Mutating a minibinder against an Anaerolinea response regulator

The target was a response regulator receiver protein from Anaerolinea.

Target sequence: MMKIMLVDDDRTMQAILKTLLEMDKHQVVLWDGTSESDIFAQIVQEMPDLILLDYYLRDRNGIEIVKQLRQEPQTSHIRVIMTSGQYLRDECLEAGADAFLLKPYMPDELLRLLHQVQQNG

Starting minibinder: SKEGKQRLRDFLFLYWPAYMKQARKDIKRAEEEVEAAGGKDPELLENLKQMKERAAAQDKRFNAAMDEFDKA

This is the structural model for those sequences.
Amino acid sequence: MMKIMLVDDDRTMQAILKTLLEMDKHQVVLWDGTSESDIFAQIVQEMPDLILLDYYLRDRNGIEIVKQLRQEPQTSHIRVIMTSGQYLRDECLEAGADAFLLKPYMPDELLRLLHQVQQNG
Amino acid sequence: SKEGKQRLRDFLFLYWPAYMKQARKDIKRAEEEVEAAGGKDPELLENLKQMKERAAAQDKRFNAAMDEFDKA
Repeated sequence: MMKIMLVDDDRTMQAILKTLLEMDKHQVVLWDGTSESDIFAQIVQEMPDLILLDYYLRDRNGIEIVKQLRQEPQTSHIRVIMTSGQYLRDECLEAGADAFLLKPYMPDELLRLLHQVQQNG
Repeated sequence: SKEGKQRLRDFLFLYWPAYMKQARKDIKRAEEEVEAAGGKDPELLENLKQMKERAAAQDKRFNAAMDEFDKA
């Protein structure tokens, strides 16, 4: 069981992913859809074990968030899986993400990746 | 359990159409990016092609997986 924060601006996908992760016995916290500075503040407030982070967040990309998490001692340990519909694996891993998941993905792909990331911690 | 299997199956039939709808929106966004760049950027065109091929391949994989799920 992990505390997982979903950072995705698609409310339908957030609801679907929350259901999937709760079926797999995880605690889920949703990002409330505000600015990048509010994301970091919410991460510090929640201190999740893992963040499932969409690359496209309205008018910015999630790489900046990963870089900020890695630079701050308080959050540098938090596991990050980045997701995108574009082939951005190398860019995301170089920024500090623990894994990359290309959309659209099968539900079992996400669940297995979560297990792998948890074991490597 | 059979009850747990049925709940998972029902969820997957909600999950996959919604996810395919998001994939089509992402493809439309990529199409708009191609048009905004003049319609001929080879990297954007290749990315768009790969996105479309990925979506089709994963839809086929999901349907095959659901066929196997129903047989078990």

Every structure and binding outcome described here was predicted by computation rather than measured.

Round 1 made the mutation M51Q in the starting design, the first baseline, and computed binding stayed about level. On the binder's second helix, methionine had rested against target Q86, whereas glutamine only grazed G85 and Q86. That contact seemed to matter little here, and M51 stayed.

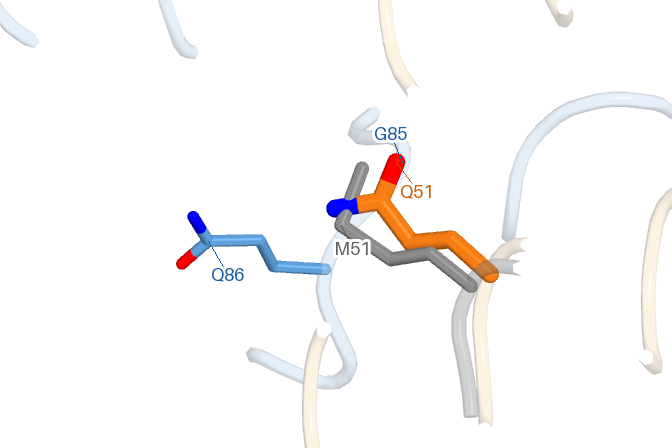
M51Q beside target G85 and Q86, with the old side chain in gray, the new one in orange and target residues in blue. Throughout, dashed lines are the polar contacts of just the one model drawn; the text counts only contacts that most of the models share.

Round 2 tried K52R, with no real change in computed binding. Neither positive side chain made a lasting contact with the target from this second-helix position, and K52 was kept.

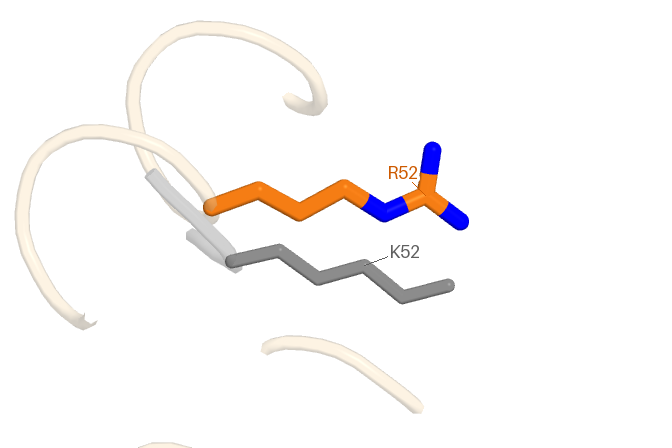
K52R, with no target residue near enough to draw.

In round 3, Q50N left computed binding about where it was. The shorter asparagine still lay against target Y87, and its backbone formed a hydrogen bond to that residue, apparently without net benefit. The baseline stood.

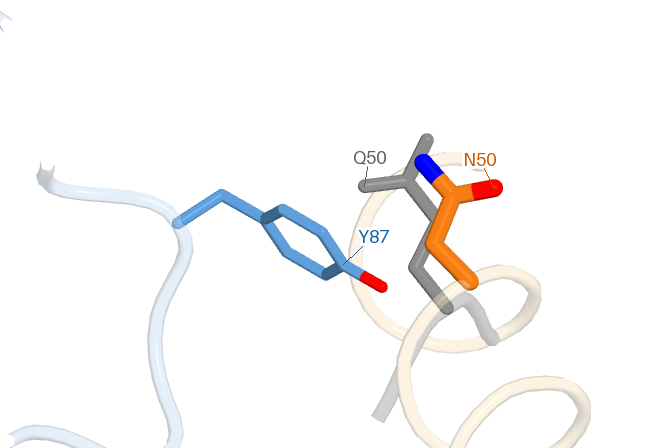
Q50N beside target Y87.

Round 4 introduced F62I, and computed binding went down. The second-helix phenylalanine had leaned on target M106, while the variant could not be placed reliably. A shorter, branched side chain may have failed to reach that methionine. F62 was retained.

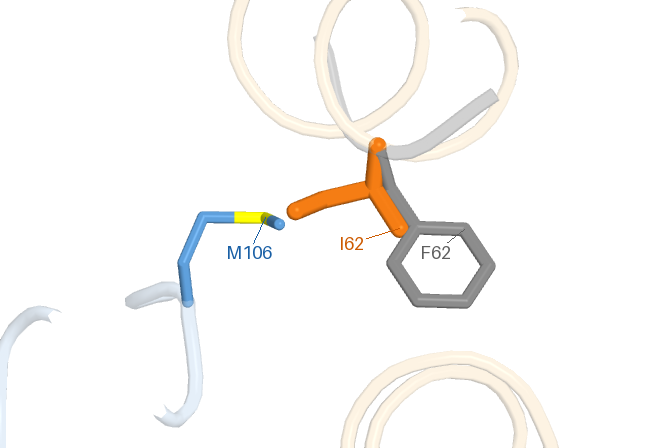
F62I near target M106, with the variant laid onto the earlier design's pose.

With F11I in round 5, computed binding held steady. On the first helix, phenylalanine had covered target I16, T19 and L20. Isoleucine met T19 and M23 instead, and binder R7 also reached target M23, perhaps offsetting the losses. The mutation was not adopted.

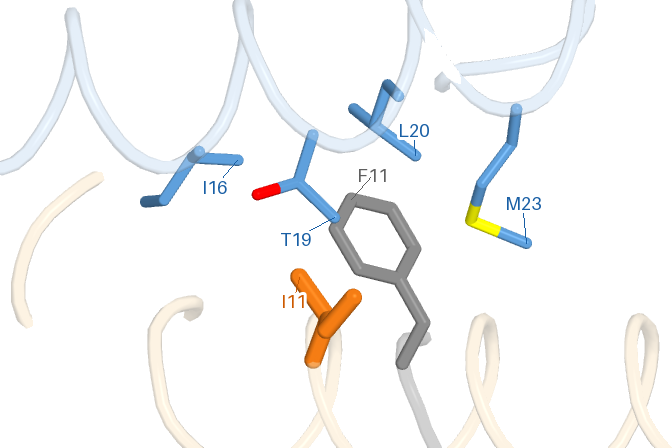
F11I among target I16, T19, L20 and M23.

Round 6 tested R54H, and computed binding went up. Like arginine, this second-helix histidine touched target L102 and hydrogen-bonded to the backbone of L102 and P104, but it also settled against P104. A compact polar ring probably suited this loop by combining hydrogen bonding with a close fit to the proline. The R54H design became the baseline.

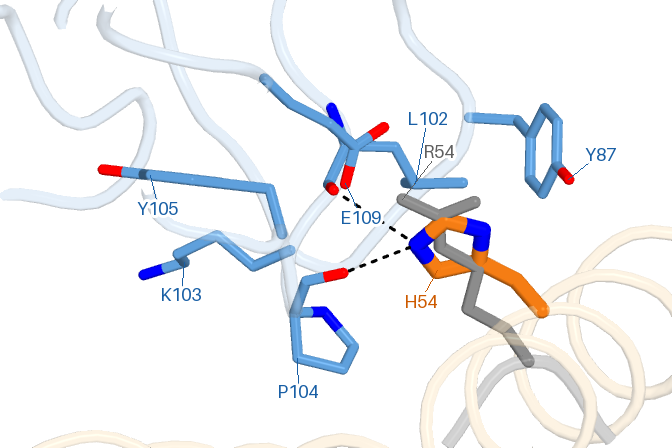
R54H with target Y87, L102, K103, P104, Y105 and E109.

Round 7 paired L12F with Q22M on the first helix, and computed binding fell. Binder position 12 still touched target P107, while M22 kept target M13 and added D10. These contacts did not explain the drop, and neither mutation was kept.

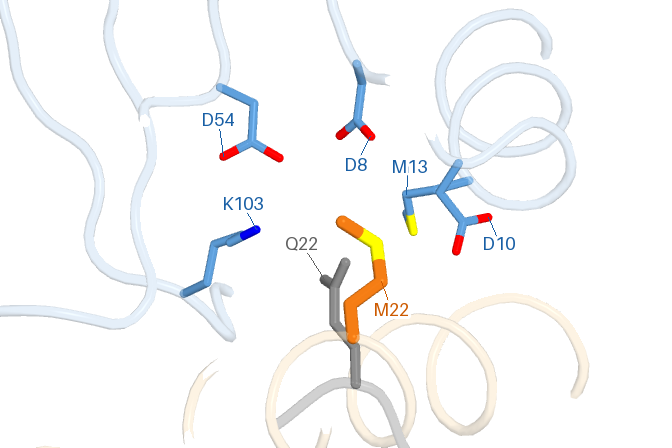
Q22M with target D8, D10, M13, D54 and K103.

Round 8 applied M51Q to the R54H baseline, sending computed binding down. Glutamine preserved the contacts with target G85 and Q86 and added a hydrogen bond to the G85 backbone, and binder R61 no longer sat near the like-charged target R112. None of this accounted for the decline, but a mutation that had been neutral in one background had proved costly in another. M51 remained.

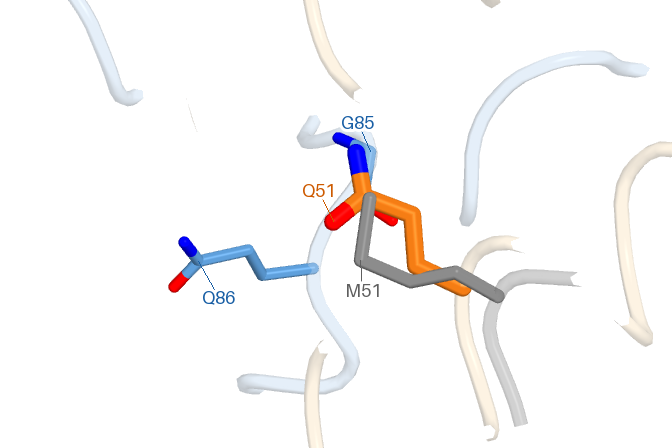
M51Q next to target G85 and Q86.

R29F and R61W came together in round 9, and computed binding went down sharply. Binder R29 had only brushed target Y56. Binder R61 had touched target M106 and formed a salt bridge with E109, though it lay near R112. Tryptophan cannot make that bridge, a plausible cost, but with two mutations and no dependable placement of the variant, the cause stayed uncertain. Both were discarded.

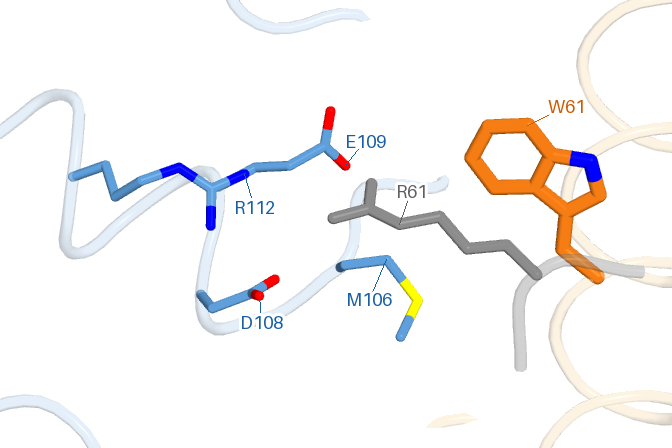
R61W with target M106, D108, E109 and R112.

Round 10 combined Y15R and A23V, which lowered computed binding. On the first helix, tyrosine had spanned target I16 and P107 and hydrogen-bonded to the Y105 backbone. Arginine instead formed a salt bridge with target D10 and touched T12 and I16, while V23 kept alanine's contact with target P104. The binder shifted, gaining some contacts but pulling its F11 off target T19 and L20 and its L12 off P107. Losing the tyrosine anchor may have been responsible, although it was not tested alone. The baseline stood.

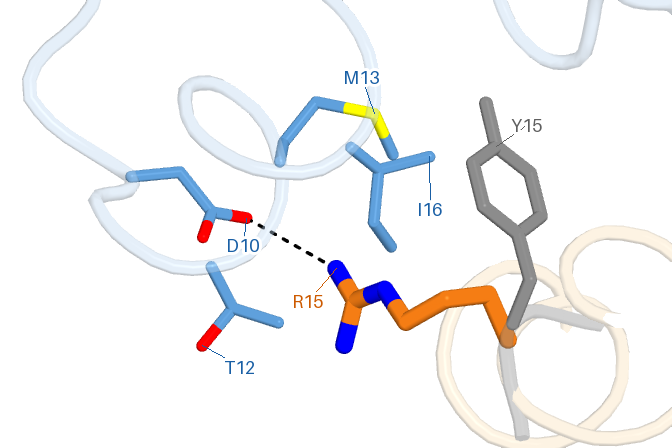
Y15R with target D10, T12, M13 and I16, the old binder laid onto the new pose.

After A55I in round 11, computed binding was much the same. Isoleucine reached from the second helix onto target P104, which alanine had scarcely met. There seemed to be room for more bulk but little reward, so A55 stayed.

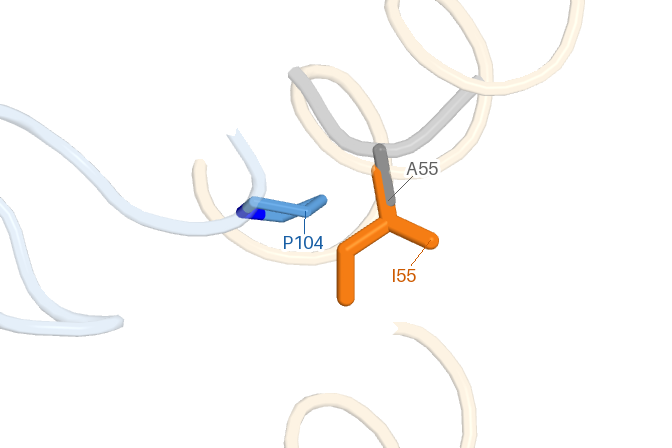
A55I beside target P104.

Round 12 brought P42K, and computed binding hardly moved. Neither residue engaged the target steadily from this spot early in the second helix. The mutation was set aside.

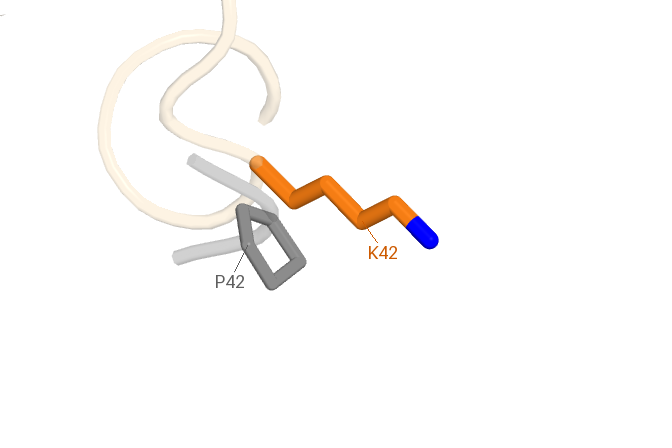
P42K, with no target residue within drawing range.

In round 13, E33L with H54F took computed binding down. Binder position 33 only skimmed target Q86 either way. Phenylalanine lay against target L102, K103 and P104, and binder M51 gained target Y87, but histidine's hydrogen bonds to the target backbone were gone. Their loss was the likelier cause, suggesting that this loop needed a polar partner as well as a good fit. Neither mutation went forward.

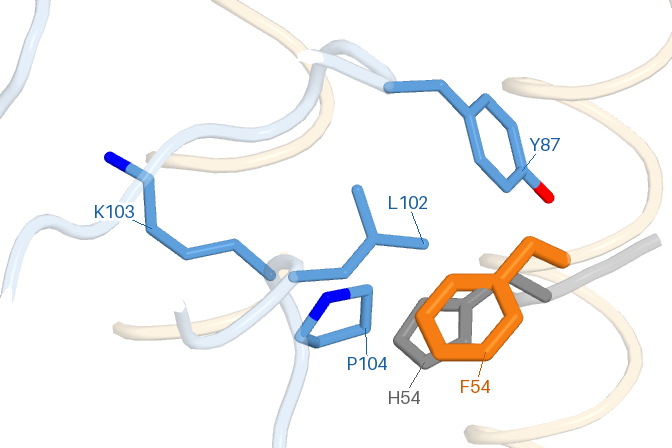
H54F with target Y87, L102, K103 and P104.

Round 14 made Q22R and R29Q, and computed binding dropped. Binder R22 gave up target M13 for a salt bridge with D10, but also came close to the positive K103. Binder position 29 lost its faint touch on target Y56. Repulsion and lost packing may have outweighed the new bridge, though the mutations were not separated. Both were rejected.

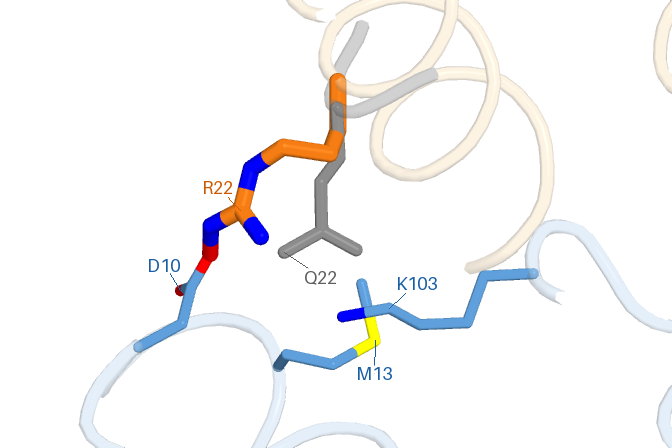
Q22R with target D10, M13 and K103.

When round 15 joined F11W to Q50M, computed binding went down. Binder M50 still met target Y87, but tryptophan left target I16, T19 and L20 for M106 and P107. Binder L12 lost P107, and binder Y15 lost its hydrogen bond to target Y105. The larger ring may have displaced its neighbours. The baseline was unchanged.

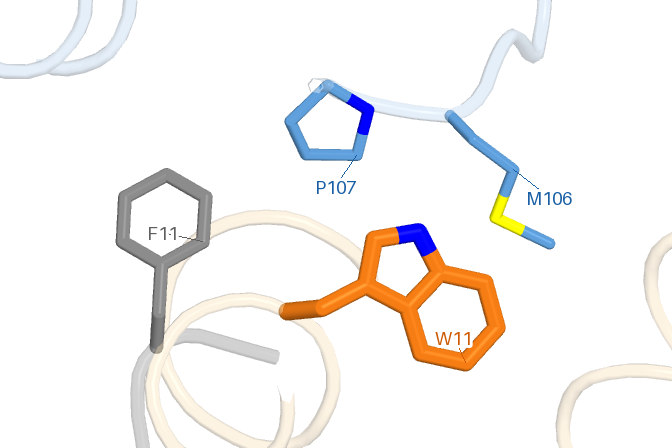
F11W with target M106 and P107, the old binder laid onto the new pose.

Round 16 coupled L14I with Q22M, leaving computed binding essentially flat. Binder position 14 remained at the fringe of target I16, and M22 again touched target D10 and M13. Since Q22M was tolerated here, L12F became the likelier source of the loss in round 7. Neither mutation was taken up.

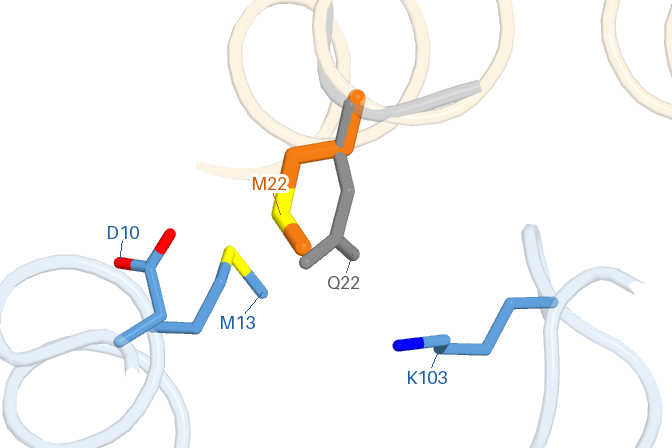
Q22M beside target D10, M13 and K103.

Y19K, in round 17, moved computed binding down. The first-helix tyrosine had nestled among target M13, K103, P104 and Y105, hydrogen-bonding to Y105. Lysine traded all this for a salt bridge with target D10. The binder shifted, its R7 reaching target T19 while its F11 left T19 and L20 and its L12 left P107. A charge pair seemed a poor substitute for filling this largely nonpolar site, and lysine was rejected.

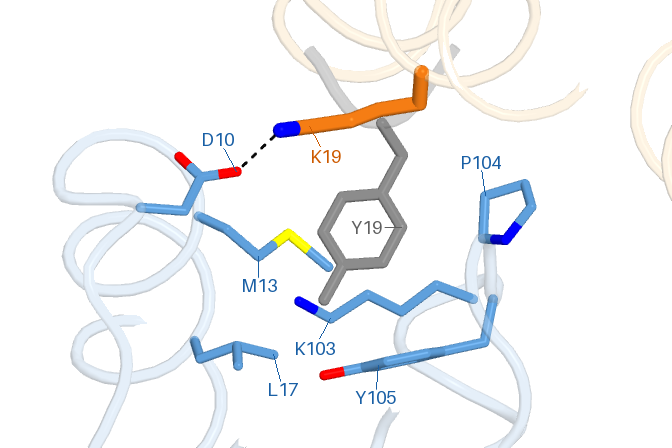
Y19K with target D10, M13, L17, K103, P104 and Y105.

Round 18 tried A18I, and computed binding showed no clear change. From the first helix, alanine had just grazed target M13 and I16, whereas isoleucine pressed against T12 and I16. Binder N47 gained target Q86, but binder Y19 lost its hydrogen bond to target Y105, so gains and losses may have cancelled. A18 stayed.

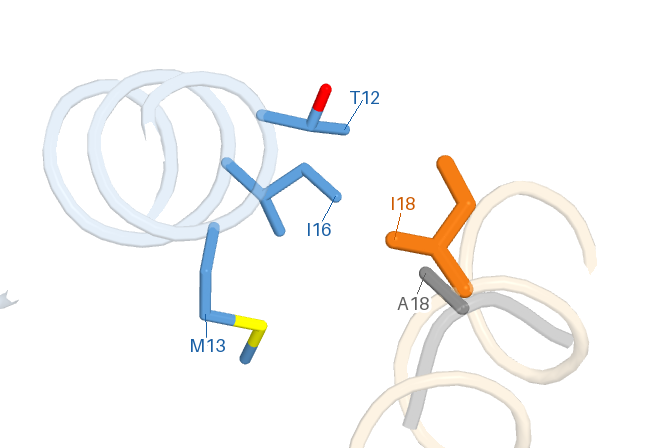
A18I with target T12, M13 and I16.

Round 19 combined Y19M and M51Q, and computed binding went up by a large margin. Methionine kept tyrosine's contacts with target M13, K103, P104 and Y105, without the hydrogen bond. Binder Q51 now lay against target Q86 and Y87 and hydrogen-bonded to the Y87 backbone. Elsewhere, binder Y15 gained target M106, binder Q22 hydrogen-bonded to D8 and binder A23 reached K103, while binder L12 lost P107.

M51Q alone had lowered computed binding on this baseline, so Y19M made the difference in its presence. Perhaps the slimmer, flexible methionine let both helices seat more closely. Y19M was never tried alone, however, so whether it needed Q51 remained unknown. Both mutations were kept.

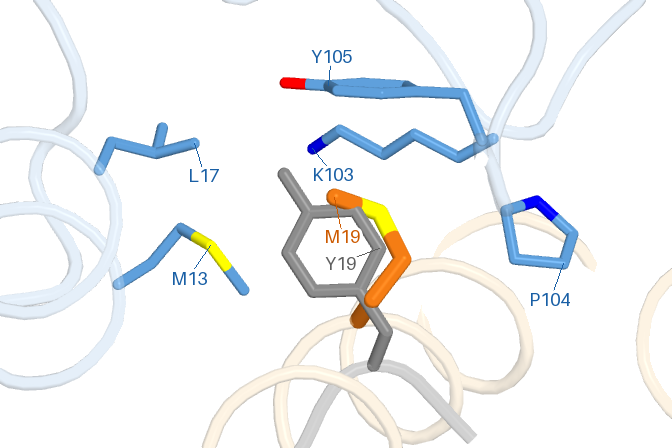
Y19M with target M13, L17, K103, P104 and Y105.

The best design overall carried Y19M, M51Q and R54H. Its computed binding was far above that of the starting design, and its interface was predicted with confidence.

Final minibinder: SKEGKQRLRDFLFLYWPAMMKQARKDIKRAEEEVEAAGGKDPELLENLKQQKEHAAAQDKRFNAAMDEFDKA

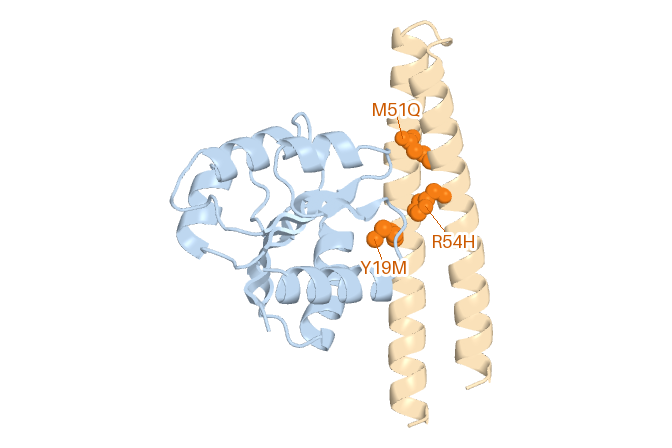
The whole final complex, with the target in pale blue, the binder in pale orange and the side chains changed by Y19M, M51Q and R54H as orange spheres.

On the binder's first helix, the predictions favored nonpolar side chains of the right size. F11 covered target I16, T19 and L20, with isoleucine tolerated there, while Y15 and W16 held the stretch from target P104 to P107. Binder position 19 did best as methionine, in company with Q51. Polar residues completed this face in the final model: binder Q22 hydrogen-bonded to target D8, D10 and K103, and binder D26 formed a salt bridge with K103.

On the second helix, the predictions favored side chains that hydrogen-bond to the backbone of the target's loops: H54 to L102 and P104, Q58 to P104 and, when M19 was present, Q51 to Y87. They also favored keeping the positive binder R61 opposite target E109 and the aromatic binder F62 on target M106.

The predictions argued against lysine at binder position 19 and isoleucine at 62. Less firmly, because these came in pairs, they argued against arginine at 15 or 22, tryptophan at 11 or 61, and phenylalanine at 12 or 54. Added bulk at 18 or 55 earned nothing, and every variant that exchanged packing for a salt bridge with target D10 saw computed binding go down.